The target was a DUF3297 family protein from Burkholderiales, or possibly one domain of it. The site was a stretch of β-strands and loops, approached by a 64-residue helical minibinder.

Target sequence: MNDTTPATPPTERPALPDRLSTDPRSPYHVAAVFEHAIGIRLNGKERFDVEEYCLSEGWVKVPSGKTLDRKGQPLLIQLKGKVEAFYR

Starting binder: MSVREFERRVRRIVRKYGMEPKYVDVFVEAYREVGDAAFPPEAIEEAVREFARINGMADLLAAQ

Predicted starting complex, target first:
């Protein structure tokens, strides 16, 4: 339905979604967003290791730095707080 | 809260669900970095439960 387009012209950068994953296999992966440089803040501090975020629920998922599962993959931990996503 | 108190709370919850003690260190490392803002005291148990779900240990949550 193209009549739902906002009256103002869209920016060249799409609106950042409520939930976004860096994993291309995730249903929350939005390829168009990753054509641009993105920053994520949790509680006012920028992080560079975020694998998924959700703005409305207020969390990010990040890898554990030291502990691996028995297949050698990093464990993921969810961090709560105010999440901000932005284009650089 | 102090890192020592955070560790004690997480260890209690990890034991409650029968999770391996090594996972306490995952939370303590994160807490040293991000503090109370990302781990409010009333949400610590939920954080441990979500960790179990994310990392394939959800069966331990039902068996408690």
């Amino acid at each position: 339905m193209n009549d739902t387009t906002p009256a103002t012209p869209p920016t060249e950068r799409p609106a950042l979604p409520d939930r976004l994953s860096t994993d291309p296999r995730s249903p929350y992966h939005v390829a168009a967003v990753f054509e641009h440089a993105i920053g994520i803040r949790l509680n006012g501090k920028e992080r560079f290791d975020v694998e998924e975020y959700c703005l409305s629920e207020g969390w990010v998922k990040v890898p554990s730095g030291k502990t691996l599962d028995r297949k050698g993959q990093p464990l993921l931990i969810q961090l709560k707080g105010k999440v901000e996503a932005f284009y650089r | 809260m102090s890192v020592r108190e955070f560790e004690r709370r997480v260890r209690r919850i990890v034991r409650k669900y029968g999770m391996e003690p090594k996972y306490v260190d995952v939370f303590v490392e994160a807490y040293r970095e991000v503090g109370d803002a990302a781990f409010p005291p009333e949400a610590i148990e939920e954080a441990v439960r979500e960790f179990a779900r994310i990392n394939g240990m959800a069966d331990l949550l039902a068996a408690q």

The target's strands presented hydrophobic L76, I77 and L79, with L75 on an adjoining loop and basic K45, R47, K61 and K80 around them. The binder met them with helix 2, helix 3 and the loop between. Binding was never measured, and every structure and effect here came from computational prediction. Each trial was compared with the baseline, the best design up to then. Swapped residues are the binder's, and the residues they touch are the target's.

Trial 1 was A30->V + E50->K. A30 in helix 2 had grazed I77 and L79, and E50 in helix 3 had rested on Q78. The pair was predicted to weaken binding. V30 reached S64 and I77, and K50 stayed on Q78, but the pose shifted, pulling the binder's F27 off I77 and its F39 off L79. Those losses may have outweighed the gains.

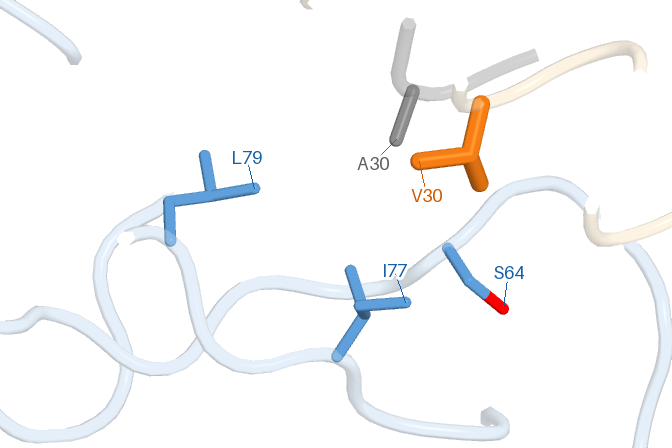
A30->V beside target S64, I77 and L79, with the old side chain gray, the new one orange and target residues blue. Each close-up shows one of several predicted models, with close polar atoms joined by dashes; the text follows the consensus of the predictions, so the two can differ.

Trial 2 combined A37->V + E50->D + I54->R. A37 in the loop had touched N43, E50 had touched Q78, and I54 in helix 3 had lain against K61 and L76. Binding was predicted to diminish sharply, and no reliable pose emerged. Arginine near the target's K61 might be repelled, though no swap was isolated.

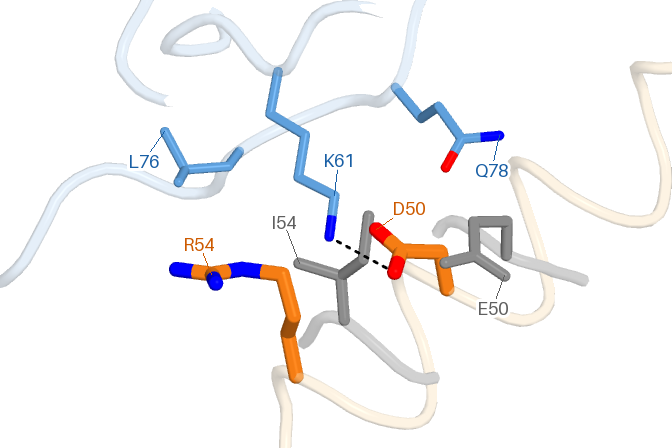
I54->R and E50->D with target K61, L76 and Q78.

Trial 3 made A30->I + F39->V + N55->Y. A30 had skimmed I77 and L79, which the loop's F39 covered. N55 in helix 3 had touched L75 and hydrogen-bonded to the L76 backbone. The set was predicted to be very harmful. The binder could not be placed with confidence, perhaps because it gave up both an aromatic cover and a backbone-binding amide.

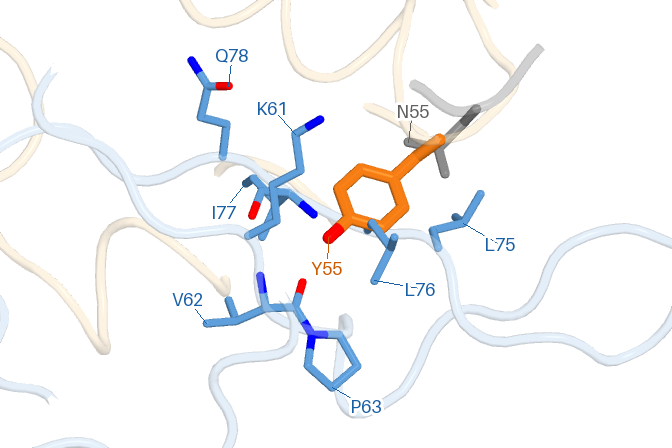
N55->Y overlaid on the baseline pose, near target L75, L76 and I77.

In trial 4, Y23->E + E29->G + A38->L replaced helix 2 residues that had leaned on L75 and K66, and a loop residue whose backbone had bonded to that of K80. These swaps were predicted to weaken binding greatly, leaving no dependable pose. Charge beside a leucine and a helix-loosening glycine were both plausible causes.

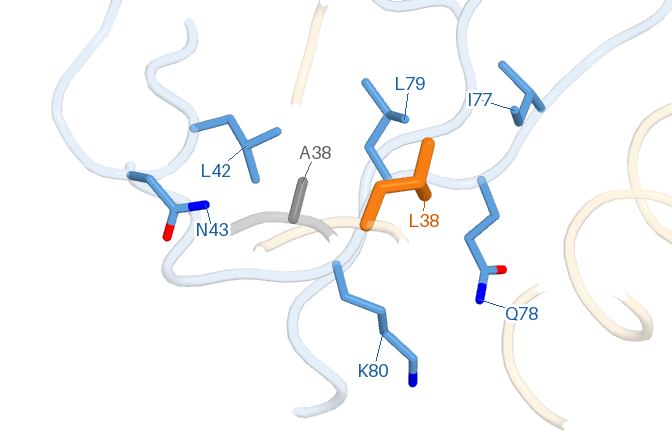
A38->L overlaid on the baseline pose, near target L42, N43, L79 and K80.

Trial 5 tested I54->E alone, where isoleucine had packed against K61 and L76. It was predicted to be harmless and was not adopted. E54 kept both contacts and added a salt bridge to K61, which may have just offset the loss of hydrophobic surface.

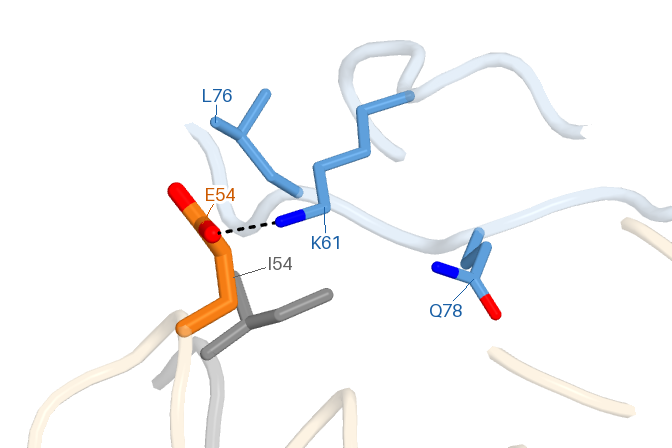
I54->E with target K61, L76 and Q78.

Trial 6 was A38->H, at the backbone hydrogen bond to K80. This was predicted to diminish binding. The histidine touched L42 and hydrogen-bonded to N43, but the backbone link disappeared, apparently a poor trade.

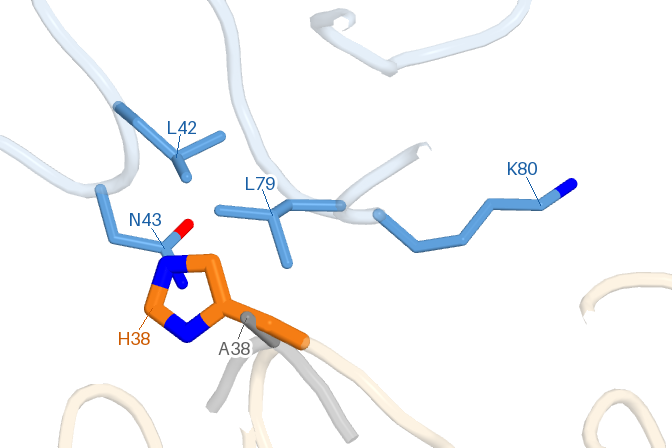
A38->H among target L42, N43, L79 and K80.

Trial 7 joined Y23->Q + E33->I + E50->L. Y23 had packed against L75, E33 in helix 2 had formed a salt bridge with R47, and E50 had touched Q78. The combination was predicted to be severely harmful. No trustworthy complex resulted, possibly because an aromatic contact and a charge pair went together.

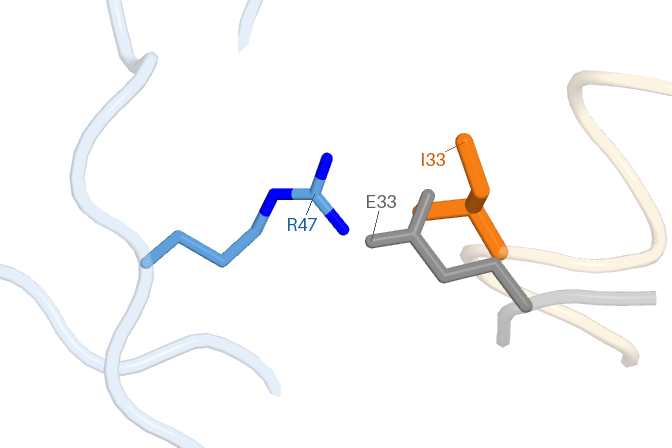
E33->I overlaid on the baseline pose, beside target R47.

Trial 8 made E33->D + I54->A + N55->K, at the residues that had engaged R47, K61 with L76, and L75 with the L76 backbone, respectively. Binding was predicted to weaken. D33 preserved the salt bridge, but A54 lost steady contact, and K55 stayed on L75 without the hydrogen bond. The helix 3 losses seemed the likelier cause.

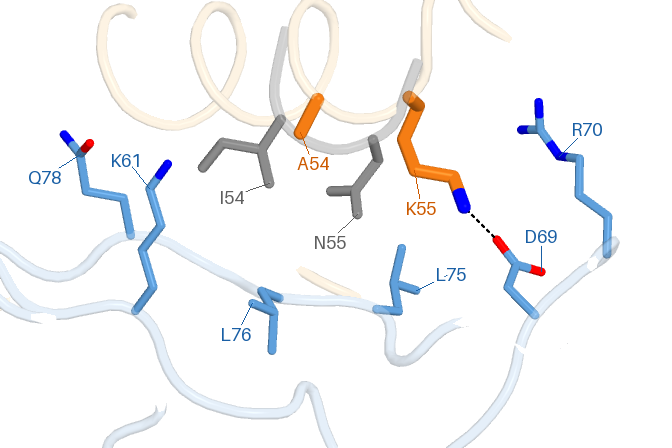
N55->K and I54->A near target K61, L75 and L76.

In trial 9, E50->N shortened and neutralized the side chain lying on Q78. It was predicted to be harmless, and the baseline stood. N50 only brushed Q78, suggesting that this contact contributed little.

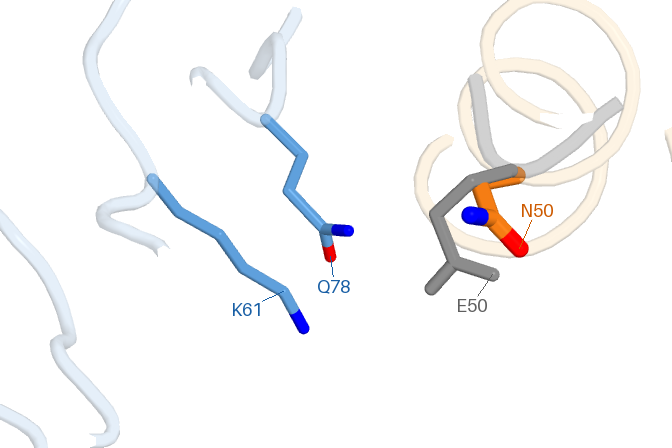
E50->N with target K61 and Q78.

Trial 10 paired A37->Q + F51->W. A37 had touched N43, and F51 in helix 3 had sat on L75 and I77. The pair was predicted to diminish binding greatly. Both kept their partners, and W51 added a hydrogen bond to the L76 backbone, but the binder's A38 lost its bond to K80. The larger side chains may have disturbed the fit.

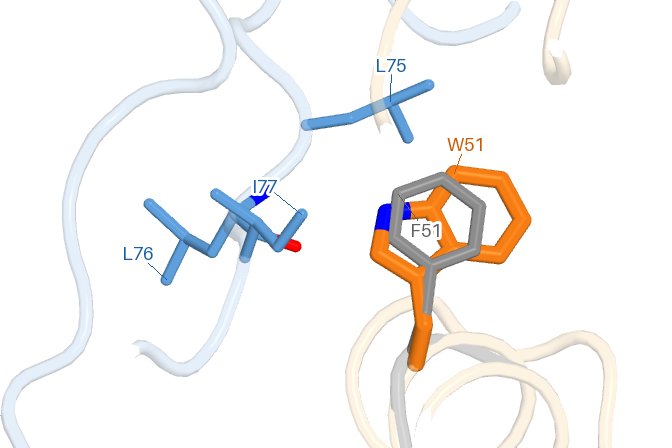
F51->W against target L75, L76 and I77.

Trial 11 was E46->Q + F51->I + N55->A, all in helix 3. The originals had supplied a salt bridge to K80, packing on L75 and I77, and a hydrogen bond to the L76 backbone. The trio was predicted to be very harmful and gave no credible pose. Smaller residues at 51 and 55 probably loosened the helix's hold.

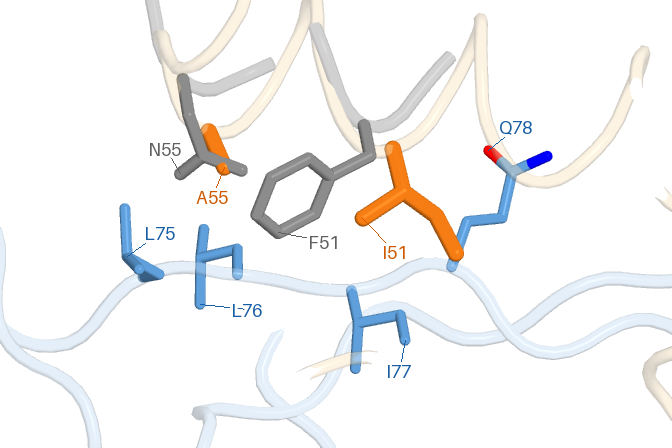
F51->I and N55->A overlaid on the baseline pose, by target L75, L76 and I77.

Trial 12 isolated E46->Q, removing the charge that had paired with K80. The swap was predicted to be harmless and was not retained. Q46 hardly reached K80, so the salt bridge appeared dispensable, pointing to the other swaps in trial 11.

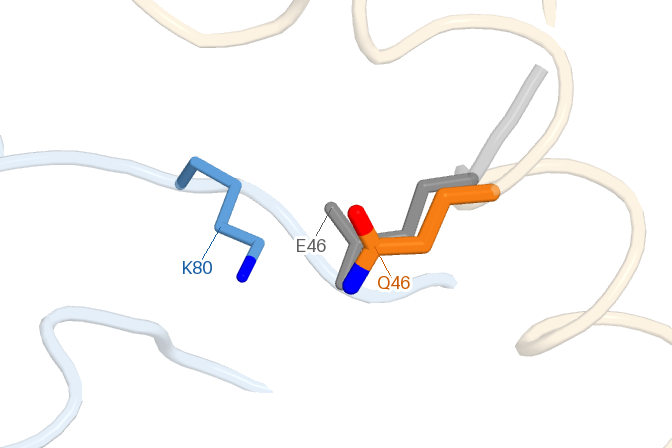
E46->Q beside target K80.

Trial 13 took F51->W by itself, enlarging the ring on L75 and I77. It was predicted to weaken binding severely. W51 again held both contacts and bonded to the L76 backbone, while the binder's E50 left Q78. The contacts did not explain so large a drop, but tryptophan alone could account for trial 10.

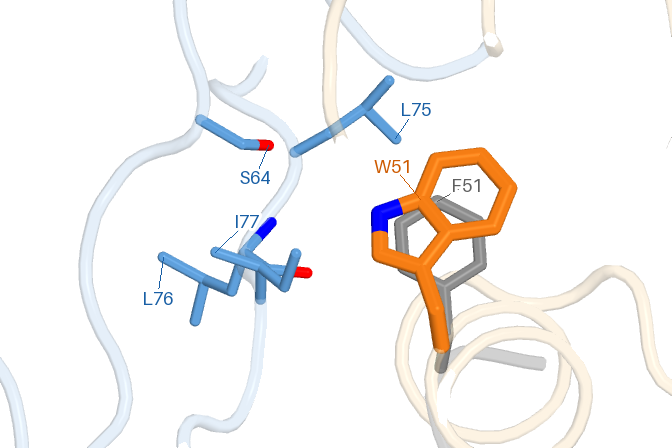
F51->W with target S64, L75, L76 and I77.

Trial 14 combined V26->S + F27->W + A37->K. In helix 2, V26 had nestled against S64, T67 and I77, and F27 against I77, while A37 had touched N43. Binding was predicted to diminish steeply. S26 exchanged its packing for a hydrogen bond to T67, W27 stayed on I77, and K37 grazed N43 and K80. Lost packing or positive charge near K80 could have been responsible.

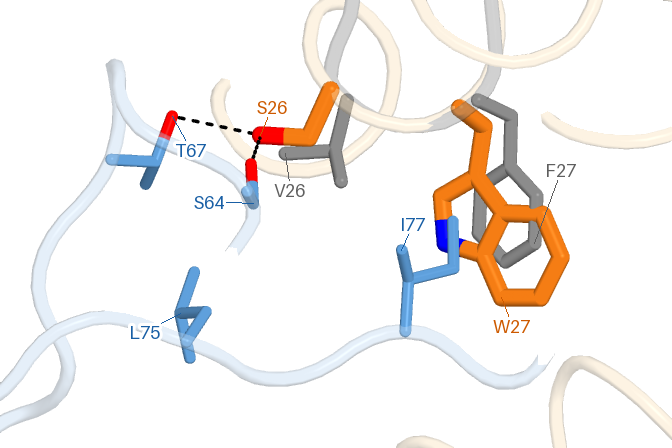
V26->S and F27->W near target S64, T67, L75 and I77.

Trial 15 made A37->I + E50->R + F51->Q, changing the partners of N43, Q78, and L75 with I77, respectively. This was predicted to be highly harmful, with the binder's placement left uncertain. A polar residue on the hydrophobic patch and arginine among target lysines both looked ill suited.

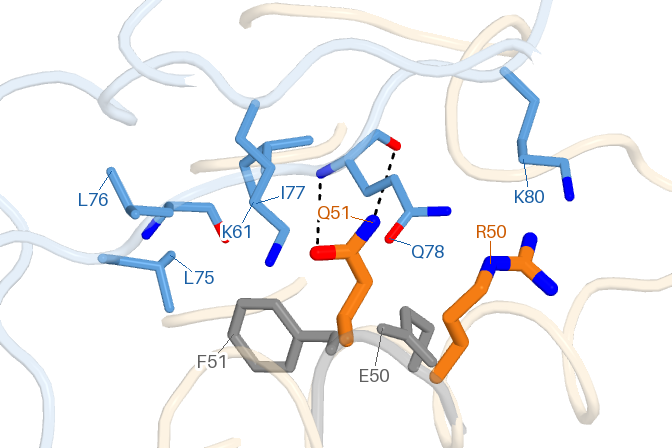
F51->Q and E50->R near target K61, L75, I77 and Q78.

Trial 16 was K22->R, at a helix 2 position with no lasting target contact. It was predicted to strengthen binding and became the baseline. R22 hydrogen-bonded to the L68 backbone, while the binder's A38 gained contact with L79 and its F51 with L76. Arginine's reach and multiple hydrogen-bond donors probably let it secure that target loop.

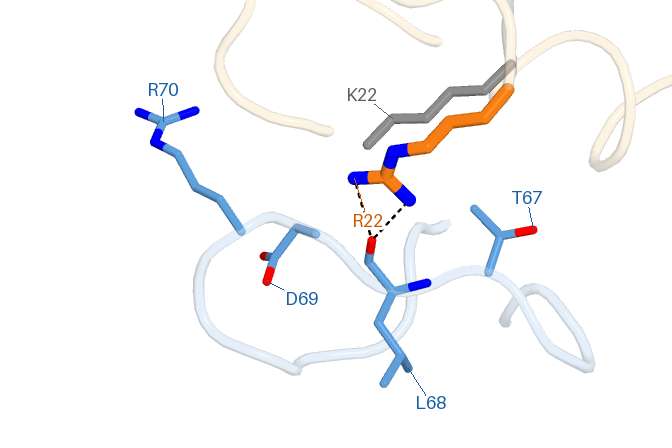
K22->R beside target T67, L68, D69 and R70.

Trial 17 added P41->M + A47->Q in helix 3 and L61->F in helix 4, none of which had steadily touched the target. Together they were predicted to boost binding, and all were carried forward. Only Q47 made contact, bonding to the Q78 backbone and resting on K80. The binder's P40 also met K80, though its V26 left I77. An amide suits an exposed strand backbone, but M41 or F61 may have helped through the binder's fold.

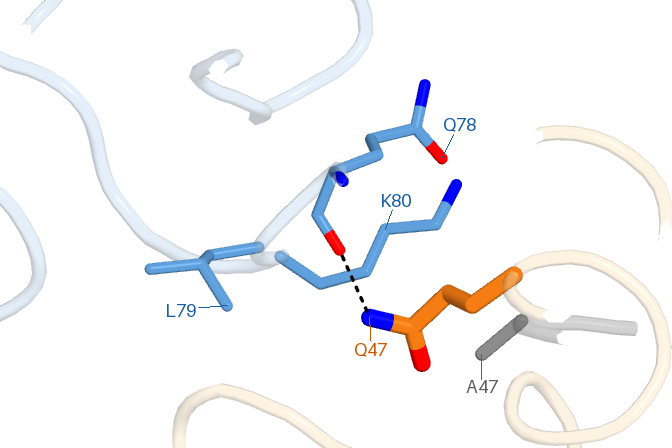
A47->Q with target Q78, L79 and K80.

Trial 18 introduced V34->E + I54->E. V34 in helix 2 had lain on L79, and I54 on K61 and L76. The pair was predicted to be helpful and was kept. E34 formed salt bridges with K45 and R47, and E54 added one with K61 while retaining its packing. The binder's V26 also returned to I77. Since I54->E had been neutral on an earlier baseline, E34 was the likelier contributor.

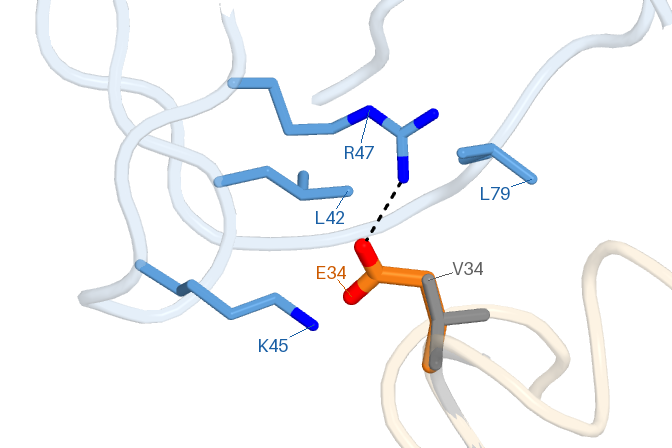
V34->E among target L42, K45, R47 and L79.

The best design carried K22->R + V34->E + P41->M + A47->Q + I54->E + L61->F. It was predicted to bind far better than the start, with a confidently modelled interface.

Final binder: MSVREFERRVRRIVRKYGMEPRYVDVFVEAYREEGDAAFPMEAIEEQVREFARENGMADLFAAQ

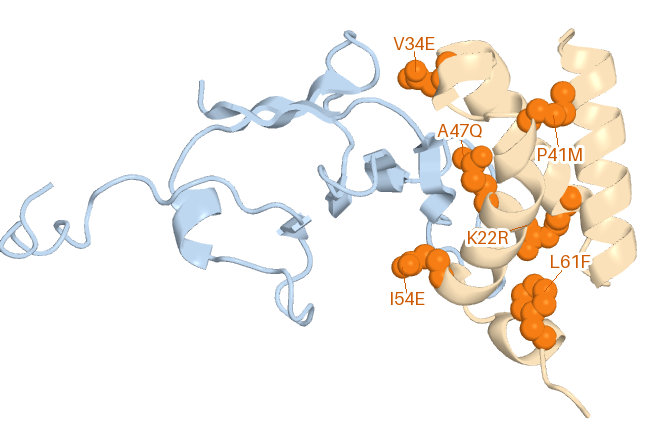
The final complex, with the target pale blue, the binder pale orange and side chains changed from the start as orange spheres.

The predictions favored hydrophobic cover over the target's L75, I77 and L79, supplied by the binder's Y23, V26, F27, F39 and F51. They also favored hydrogen bonds to the target backbone: R22 to L68, N55 to L76, Q47 to Q78, and the backbone of a small A38 to K80. Around this core, acids at binder positions 33, 34 and 54 complemented the target's K45, R47 and K61, while 46 and 50 each tolerated a neutral amide.

The clearest things to avoid were tryptophan at binder position 51 and histidine at 38. Shrinking the hydrophobic core, replacing N55 and placing positive charge near the target's lysines also looked unfavorable, though these were only tested alongside other swaps.